# Nanobody mutations against the inhibitor I9 domain of subtilisin-like protease 9

This site on the inhibitor I9 domain of *Arthroderma otae* subtilisin-like protease 9 posed a mixed chemical problem. Its strands displayed aromatic and aliphatic side chains beside acidic ones, so a binder had to cover greasy surface while accommodating charge. No binder described here was made or assayed, and all structures and binding effects were computed.

Target: SYIVVMKGAVTEAEFKDHQVWASRIHRRSKRDGAADGLDGLKTTFDFQGFKAYCGTFDKESIERITRSSDVDYVEADRVVKM

Starting nanobody: QVQLQESGGGLVQAGGSLRLSCTTSGLTFRSFVVSWFRQAPGEEREFVGAIPWVRGITDYADSVKGRFTISRDNAKNTFYLQMNSLKTEDTAVYYCAAGNIFGFRRPGSQDYWGQGTQVTVSS

Backbone model:
Amino acid sequence: SYIVVMKGAVTEAEFKDHQVWASRIHRRSKRDGAADGLDGLKTTFDFQGFKAYCGTFDKESIERITRSSDVDYVEADRVVKM
Amino acid sequence: QVQLQESGGGLVQAGGSLRLSCTTSGLTFRSFVVSWFRQAPGEEREFVGAIPWVRGITDYADSVKGRFTISRDNAKNTFYLQMNSLKTEDTAVYYCAAGNIFGFRRPGSQDYWGQGTQVTVSS
Repeated sequence: SYIVVMKGAVTEAEFKDHQVWASRIHRRSKRDGAADGLDGLKTTFDFQGFKAYCGTFDKESIERITRSSDVDYVEADRVVKM
Repeated sequence: QVQLQESGGGLVQAGGSLRLSCTTSGLTFRSFVVSWFRQAPGEEREFVGAIPWVRGITDYADSVKGRFTISRDNAKNTFYLQMNSLKTEDTAVYYCAAGNIFGFRRPGSQDYWGQGTQVTVSS
């Protein structure tokens, strides 16, 4: 499980586009068998310009997400039952 | 080992001010949120406010907006709750807690709790 935190300049529209893109990465990885048992993007948070989401992604998928220019950082979510 | 420890509680007259501290240790998770909760006798714990680790973003319960301010001192690993214009209904045990950004308002979603500090506001 991972938390993905967006850069402060990311707009609502850009955040929605990113979510679609991240979901497509997950679907592709699931079709390839690498993400069996994983859900992809699960929950979003958007509060006063702070934008983040959590989800379950395989290692390759989260590495691609982390390299996105819209992403500030990614952290393994060790403390959360969402 | 994660520990949270509150301090600064006490007795104060209505209209007065008090600053609570929450000293943290062992929190290495960058996306944690320290939240303040309070519990009056016979009540459930209720959310007071939080400062997600992102600078300048704070969230407060409606009952304390404009009177309470949360801040942090990263060098001391300490979070503060400045309480001004205190009312008798603010009397409670105050807790700090740590969890993630998705459940920081919910008592049941916190991973770590302090032991609490009593605040009593007299008329």

Residues were numbered sequentially along each chain, without an antibody numbering scheme. Every mutation was in the nanobody, and each mutant was built on and compared with the best design so far.

## S31A and I101G

Combining S31A in CDR1 with I101G in CDR3 gave a predicted loss. S31 had hydrogen-bonded to target E75 and touched target I3, while I101 had rested on target F50. The mutant lacked both a hydroxyl and a hydrophobic side chain, but its pose was too uncertain to explain the loss.

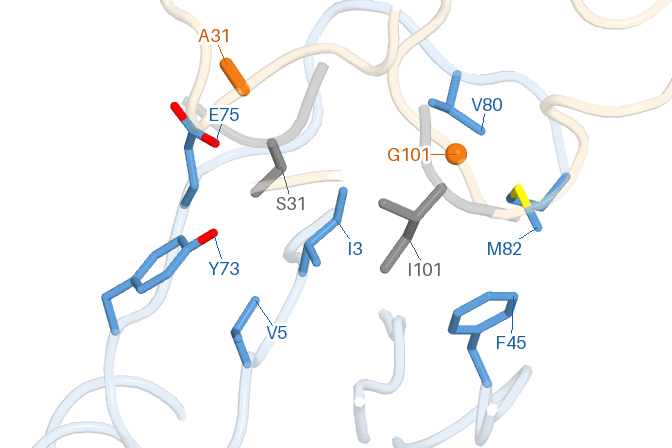
S31A and I101G, overlaid on the earlier pose near target I3, F45 and E75, with old side chains gray, new ones orange and target residues blue. In every panel, a dashed line is a polar contact in that particular model; some don't hold up in repeat predictions, and the text doesn't count them.

## F29Y

F29Y in CDR1 left predicted binding essentially unchanged. The ring stayed against target E75 and traded target V79 for R78. Its new hydroxyl made no evident hydrogen bond, and the mutation was set aside.

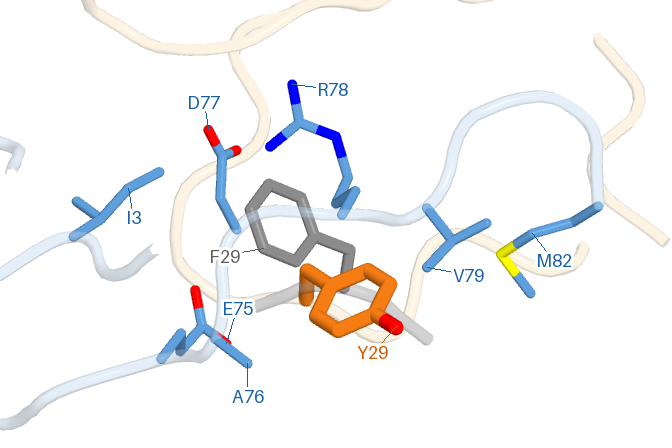
F29Y beside target E75, R78 and V79.

## P52M and W53F

A large predicted gain followed P52M and W53F in CDR2. P52 had made no lasting contact, whereas M52 reached target F45, F47 and F50. F53 gave up the tryptophan's contacts with target F50 and Y73, and binder S31 gained a hydrogen bond to that tyrosine. Flexible methionine plausibly fitted the aromatic cluster, although neither mutation was isolated. Both were carried forward.

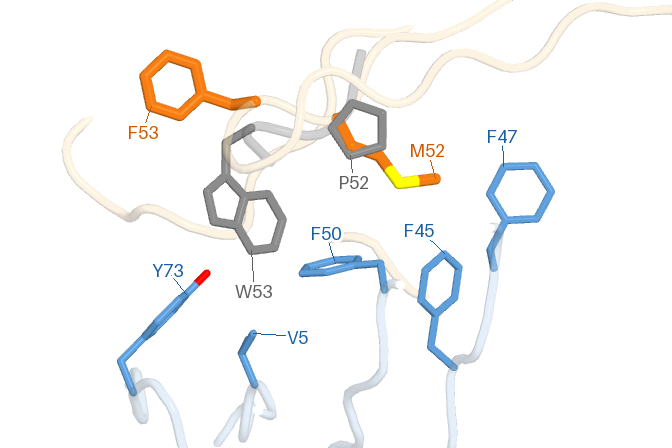
P52M and W53F near target F45, F47, F50 and Y73.

## V54L and F102L

V54L in CDR2 with F102L in CDR3 produced a large predicted loss. L54 touched target Y73, as valine had. F102 had spanned target I3, T43, F45, Y53 and C54, but leucine retained only T43 and C54. This reduced coverage was the likelier cause.

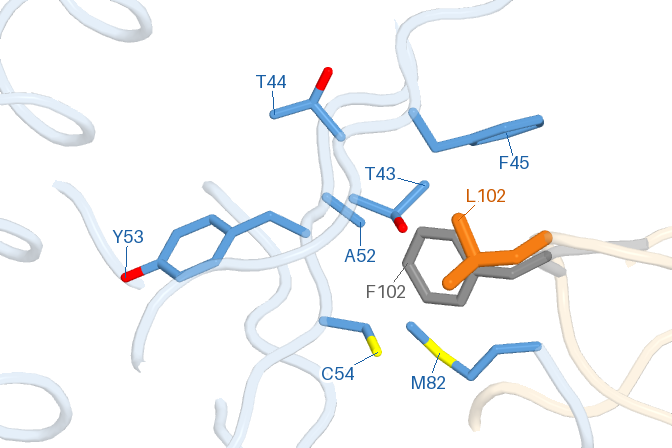
F102L near target T43, F45, Y53 and C54.

## F29Y, F53W, V54P and N100R

Together, F29Y, F53W, V54P and N100R yielded a predicted gain. In CDR3, N100 had hydrogen-bonded to target D77. R100 formed salt bridges with target E75 and D77, bonded to the backbone of target A76 and kept the contact with target I3.

P54 added target F50 to valine's contact with Y73, while Y29 and W53 only grazed the target. Charge pairing was an attractive explanation, but the credit could not be divided. All four mutations were kept.

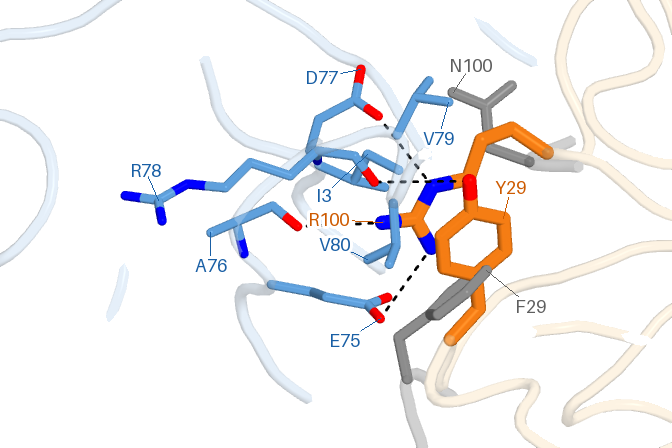
N100R and F29Y near target E75, D77 and R78.

## R55D

R55D in CDR2 caused a large predicted loss. Arginine had formed a salt bridge with target D72, hydrogen-bonded to the backbone of target M6 and lain against target F50. The mutant could not be placed reliably, but a short acidic side chain would probably forfeit these interactions and repel D72.

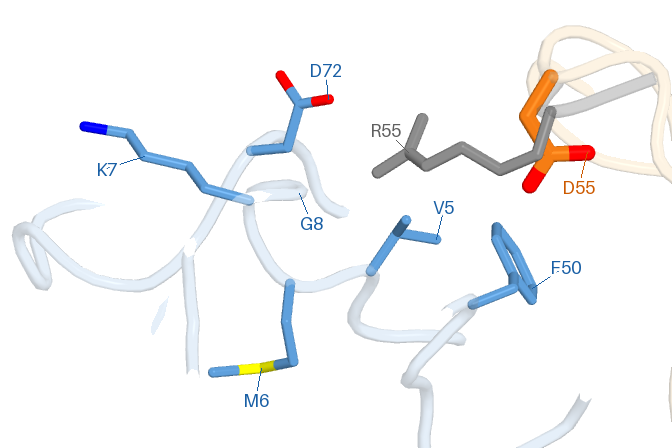
R55D near target M6, F50 and D72.

## F102V

The predicted loss from F102V was large. Phenylalanine had covered target I3, T43, T44, F45, A52, Y53 and C54, of which valine reached only T43. This single mutation suggested that hydrophobicity was insufficient without a broad side chain to span the strands.

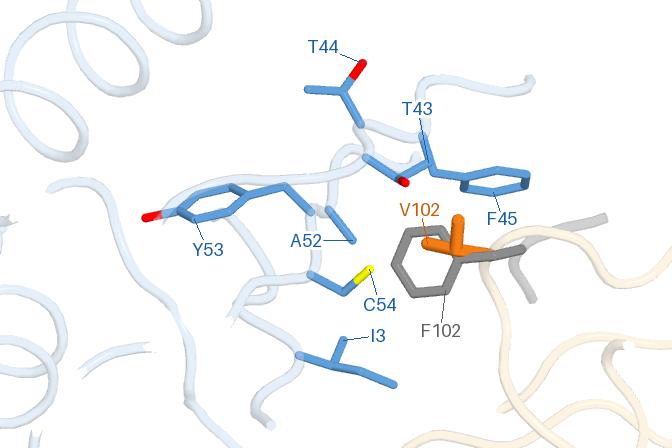
F102V near target I3, T43, F45 and Y53.

## P54R

P54R also brought a large predicted loss. Arginine gained a salt bridge with target D72 and stayed on target F50, but left target Y73. Binder R100 lost its contacts with target I3 and E75. Proline may have held a favorable loop shape, and D72 already had a partner in binder R55.

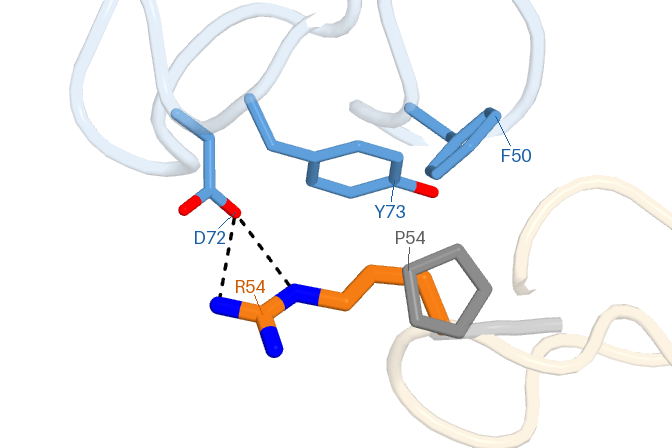
P54R beside target F50, D72 and Y73.

## S31T

With S31T came a predicted gain. Threonine preserved serine's hydrogen bonds to target Y73 and E75 and added packing against target I3 and V5. Its extra methyl group apparently reached nonpolar surface without sacrificing the hydroxyl's role. This mutant became the best design so far.

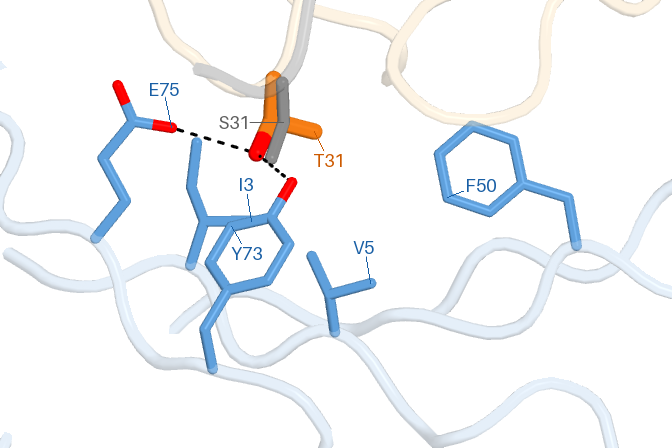
S31T among target I3, V5, Y73 and E75.

## R100I and I101L

The CDR3 pair R100I and I101L led to a predicted loss. I100 lacked arginine's salt bridges to target E75 and D77 and its contact with target I3, merely brushing D77. L101 still met target F45 and F50. Lost charge pairing was plausible as a cause, but leucine could also have contributed.

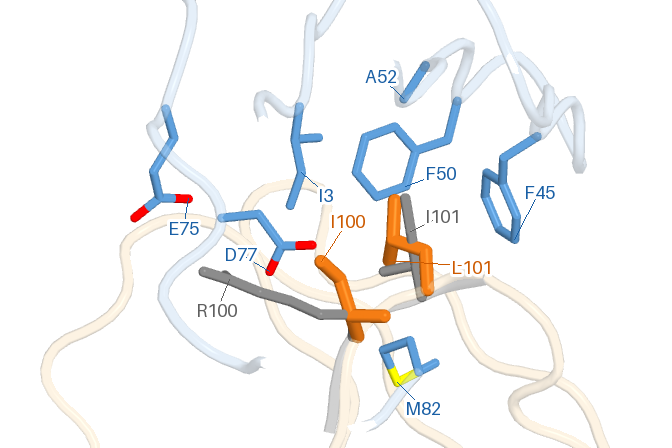
R100I and I101L near target F45, F50, E75 and D77.

## I57L

I57L in CDR2 made no appreciable difference to predicted binding. Leucine kept the contacts with target F47 and F50 and added target Q48, while binder M52 lost target F45. Either isomer seemed adequate here, and isoleucine stayed.

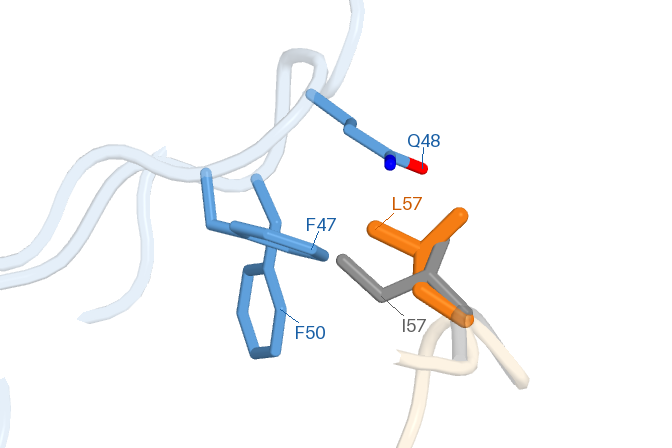
I57L beside target F47, Q48 and F50.

## I101L

On its own, I101L resulted in a predicted loss. Leucine retained target F45 and F50 and added target I3, but binder M52, P54 and R100 lost contact with those three residues, respectively. The altered branching may have disturbed neighboring packing. The earlier paired loss therefore could not be assigned to R100I alone.

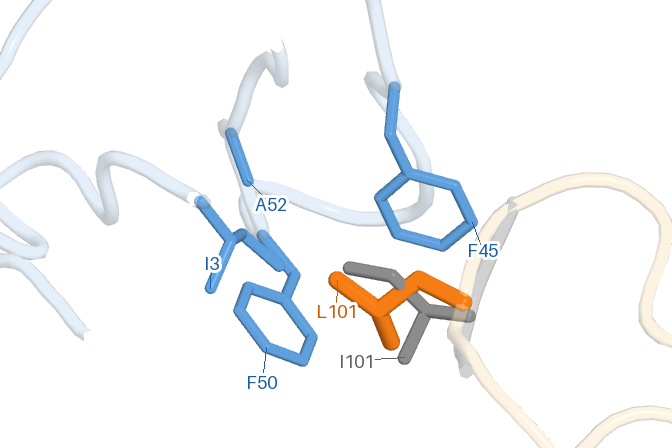
I101L among target I3, F45, F50 and A52.

## R55Y and F102Q

Pairing R55Y with F102Q incurred a large predicted loss. Y55 hydrogen-bonded to target D72 but lacked arginine's salt bridge and contacts with target M6 and F50. Polar Q102 only skimmed target T43, leaving the patch beneath phenylalanine largely uncovered. Either mutation could have been costly.

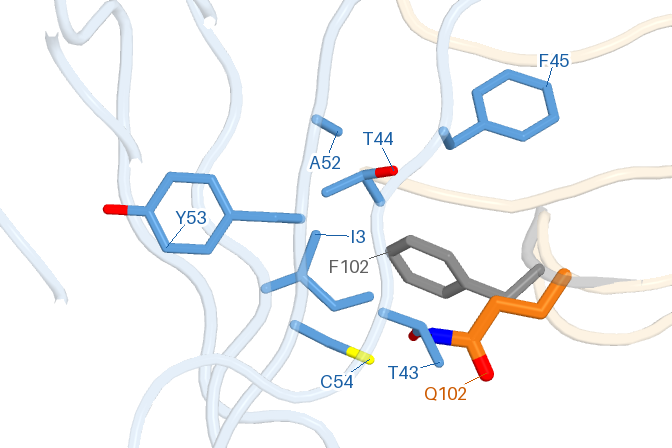
F102Q near target T43, F45, Y53 and C54.

## Y29N and R55G

Y29N with R55G registered a predicted loss. Y29 had scarcely met target E75, whereas N29 hydrogen-bonded to the backbone of target R78 and touched target V79. G55 made no persistent contact, and binder R100 lost its salt bridge to target E75. The missing arginine interactions probably outweighed the new bond.

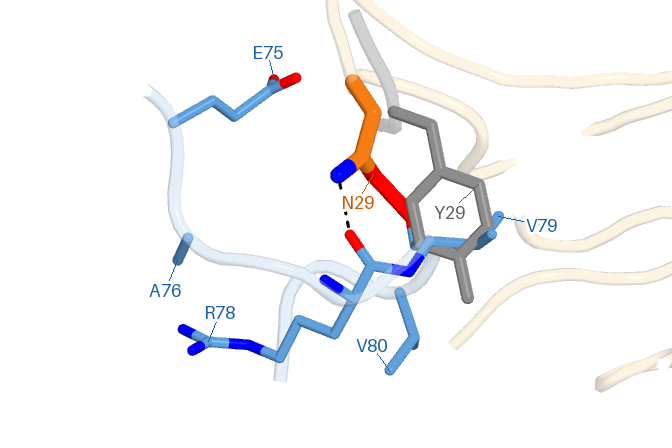
Y29N near target E75, R78 and V79.

## Y29F, I57N, P107A and S109E

A predicted loss accompanied Y29F, I57N, P107A and S109E. F29 settled against target V79. N57 kept target F47 and hydrogen-bonded to target Q48, but left target F50. In CDR3, neither residue at 107 engaged the target, and E109 lost serine's faint contact with target K81. Weaker aromatic coverage may have mattered, though no mutation was isolated.

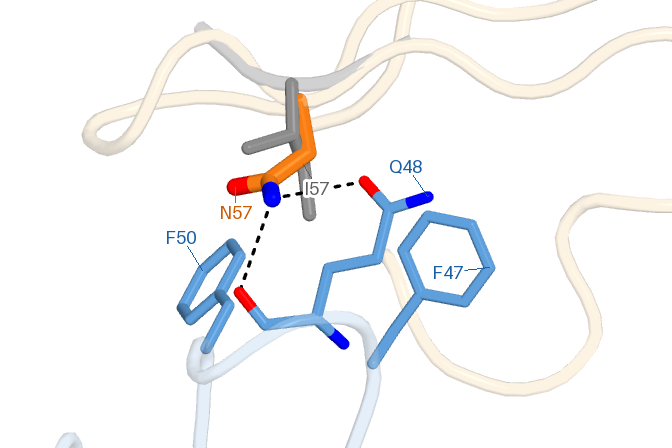
I57N beside target F47, Q48 and F50.

## F102T and S109V

For F102T with S109V, the predicted loss was large. Threonine reached only target T43, as valine had at 102, and V109 lost a marginal contact with target K81. Binder R100 again lost target I3 and E75. Removal of the ring was the likelier cause.

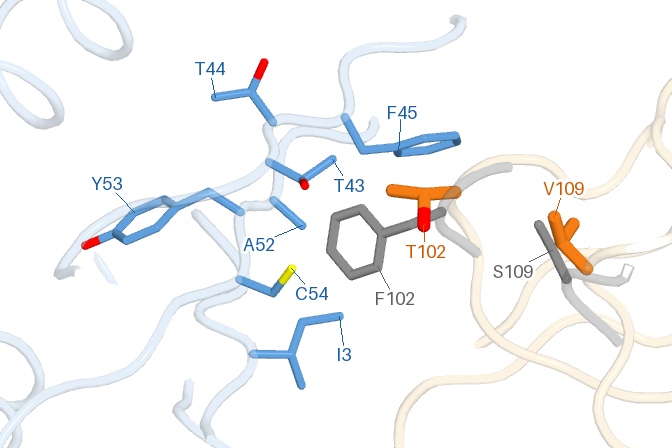
F102T and S109V, with target T43, F45, Y53 and C54.

## Final design and the preferences of the site

The best design carried F29Y, S31T, P52M, V54P and N100R, with W53 restored. It showed a large predicted gain over the start and a confidently modelled interface.

Final nanobody: QVQLQESGGGLVQAGGSLRLSCTTSGLTYRTFVVSWFRQAPGEEREFVGAIMWPRGITDYADSVKGRFTISRDNAKNTFYLQMNSLKTEDTAVYYCAAGRIFGFRRPGSQDYWGQGTQVTVSS

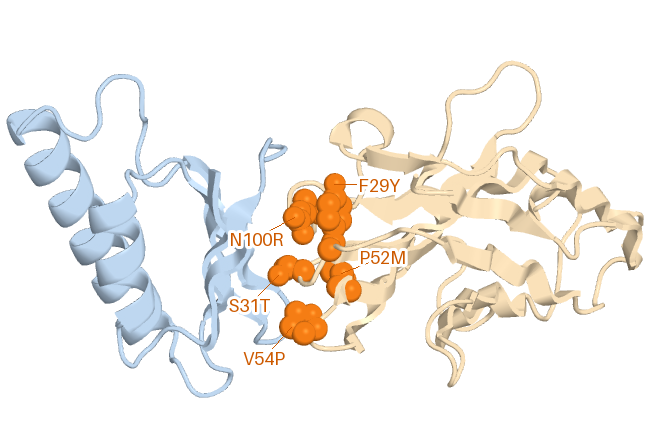
The final complex, with the target pale blue, the binder pale orange and side chains that differ from the start as orange spheres.

The predictions favored broad hydrophobic coverage with well-placed positive charge. Binder F102 spread its ring across the target strands, and every mutant replacing it suffered a large predicted loss. Binder M52, P54, I57, I101 and F104 covered the target's F45, F47 and F50 cluster. Leucine was tolerated at 57, but isoleucine was preferred at 101.

Among polar contacts, the models favored arginine at binder 55 for target D72 and the M6 backbone and, less certainly, at 100 for target E75 and D77. Threonine at binder 31 combined hydrogen bonding with nonpolar packing, while position 29 accepted phenylalanine or tyrosine.

The predictions argued against smaller or polar side chains at binder 102, an acid at 55 and arginine at 54. New salt bridges or hydrogen bonds did not rescue mutants that gave up established contacts.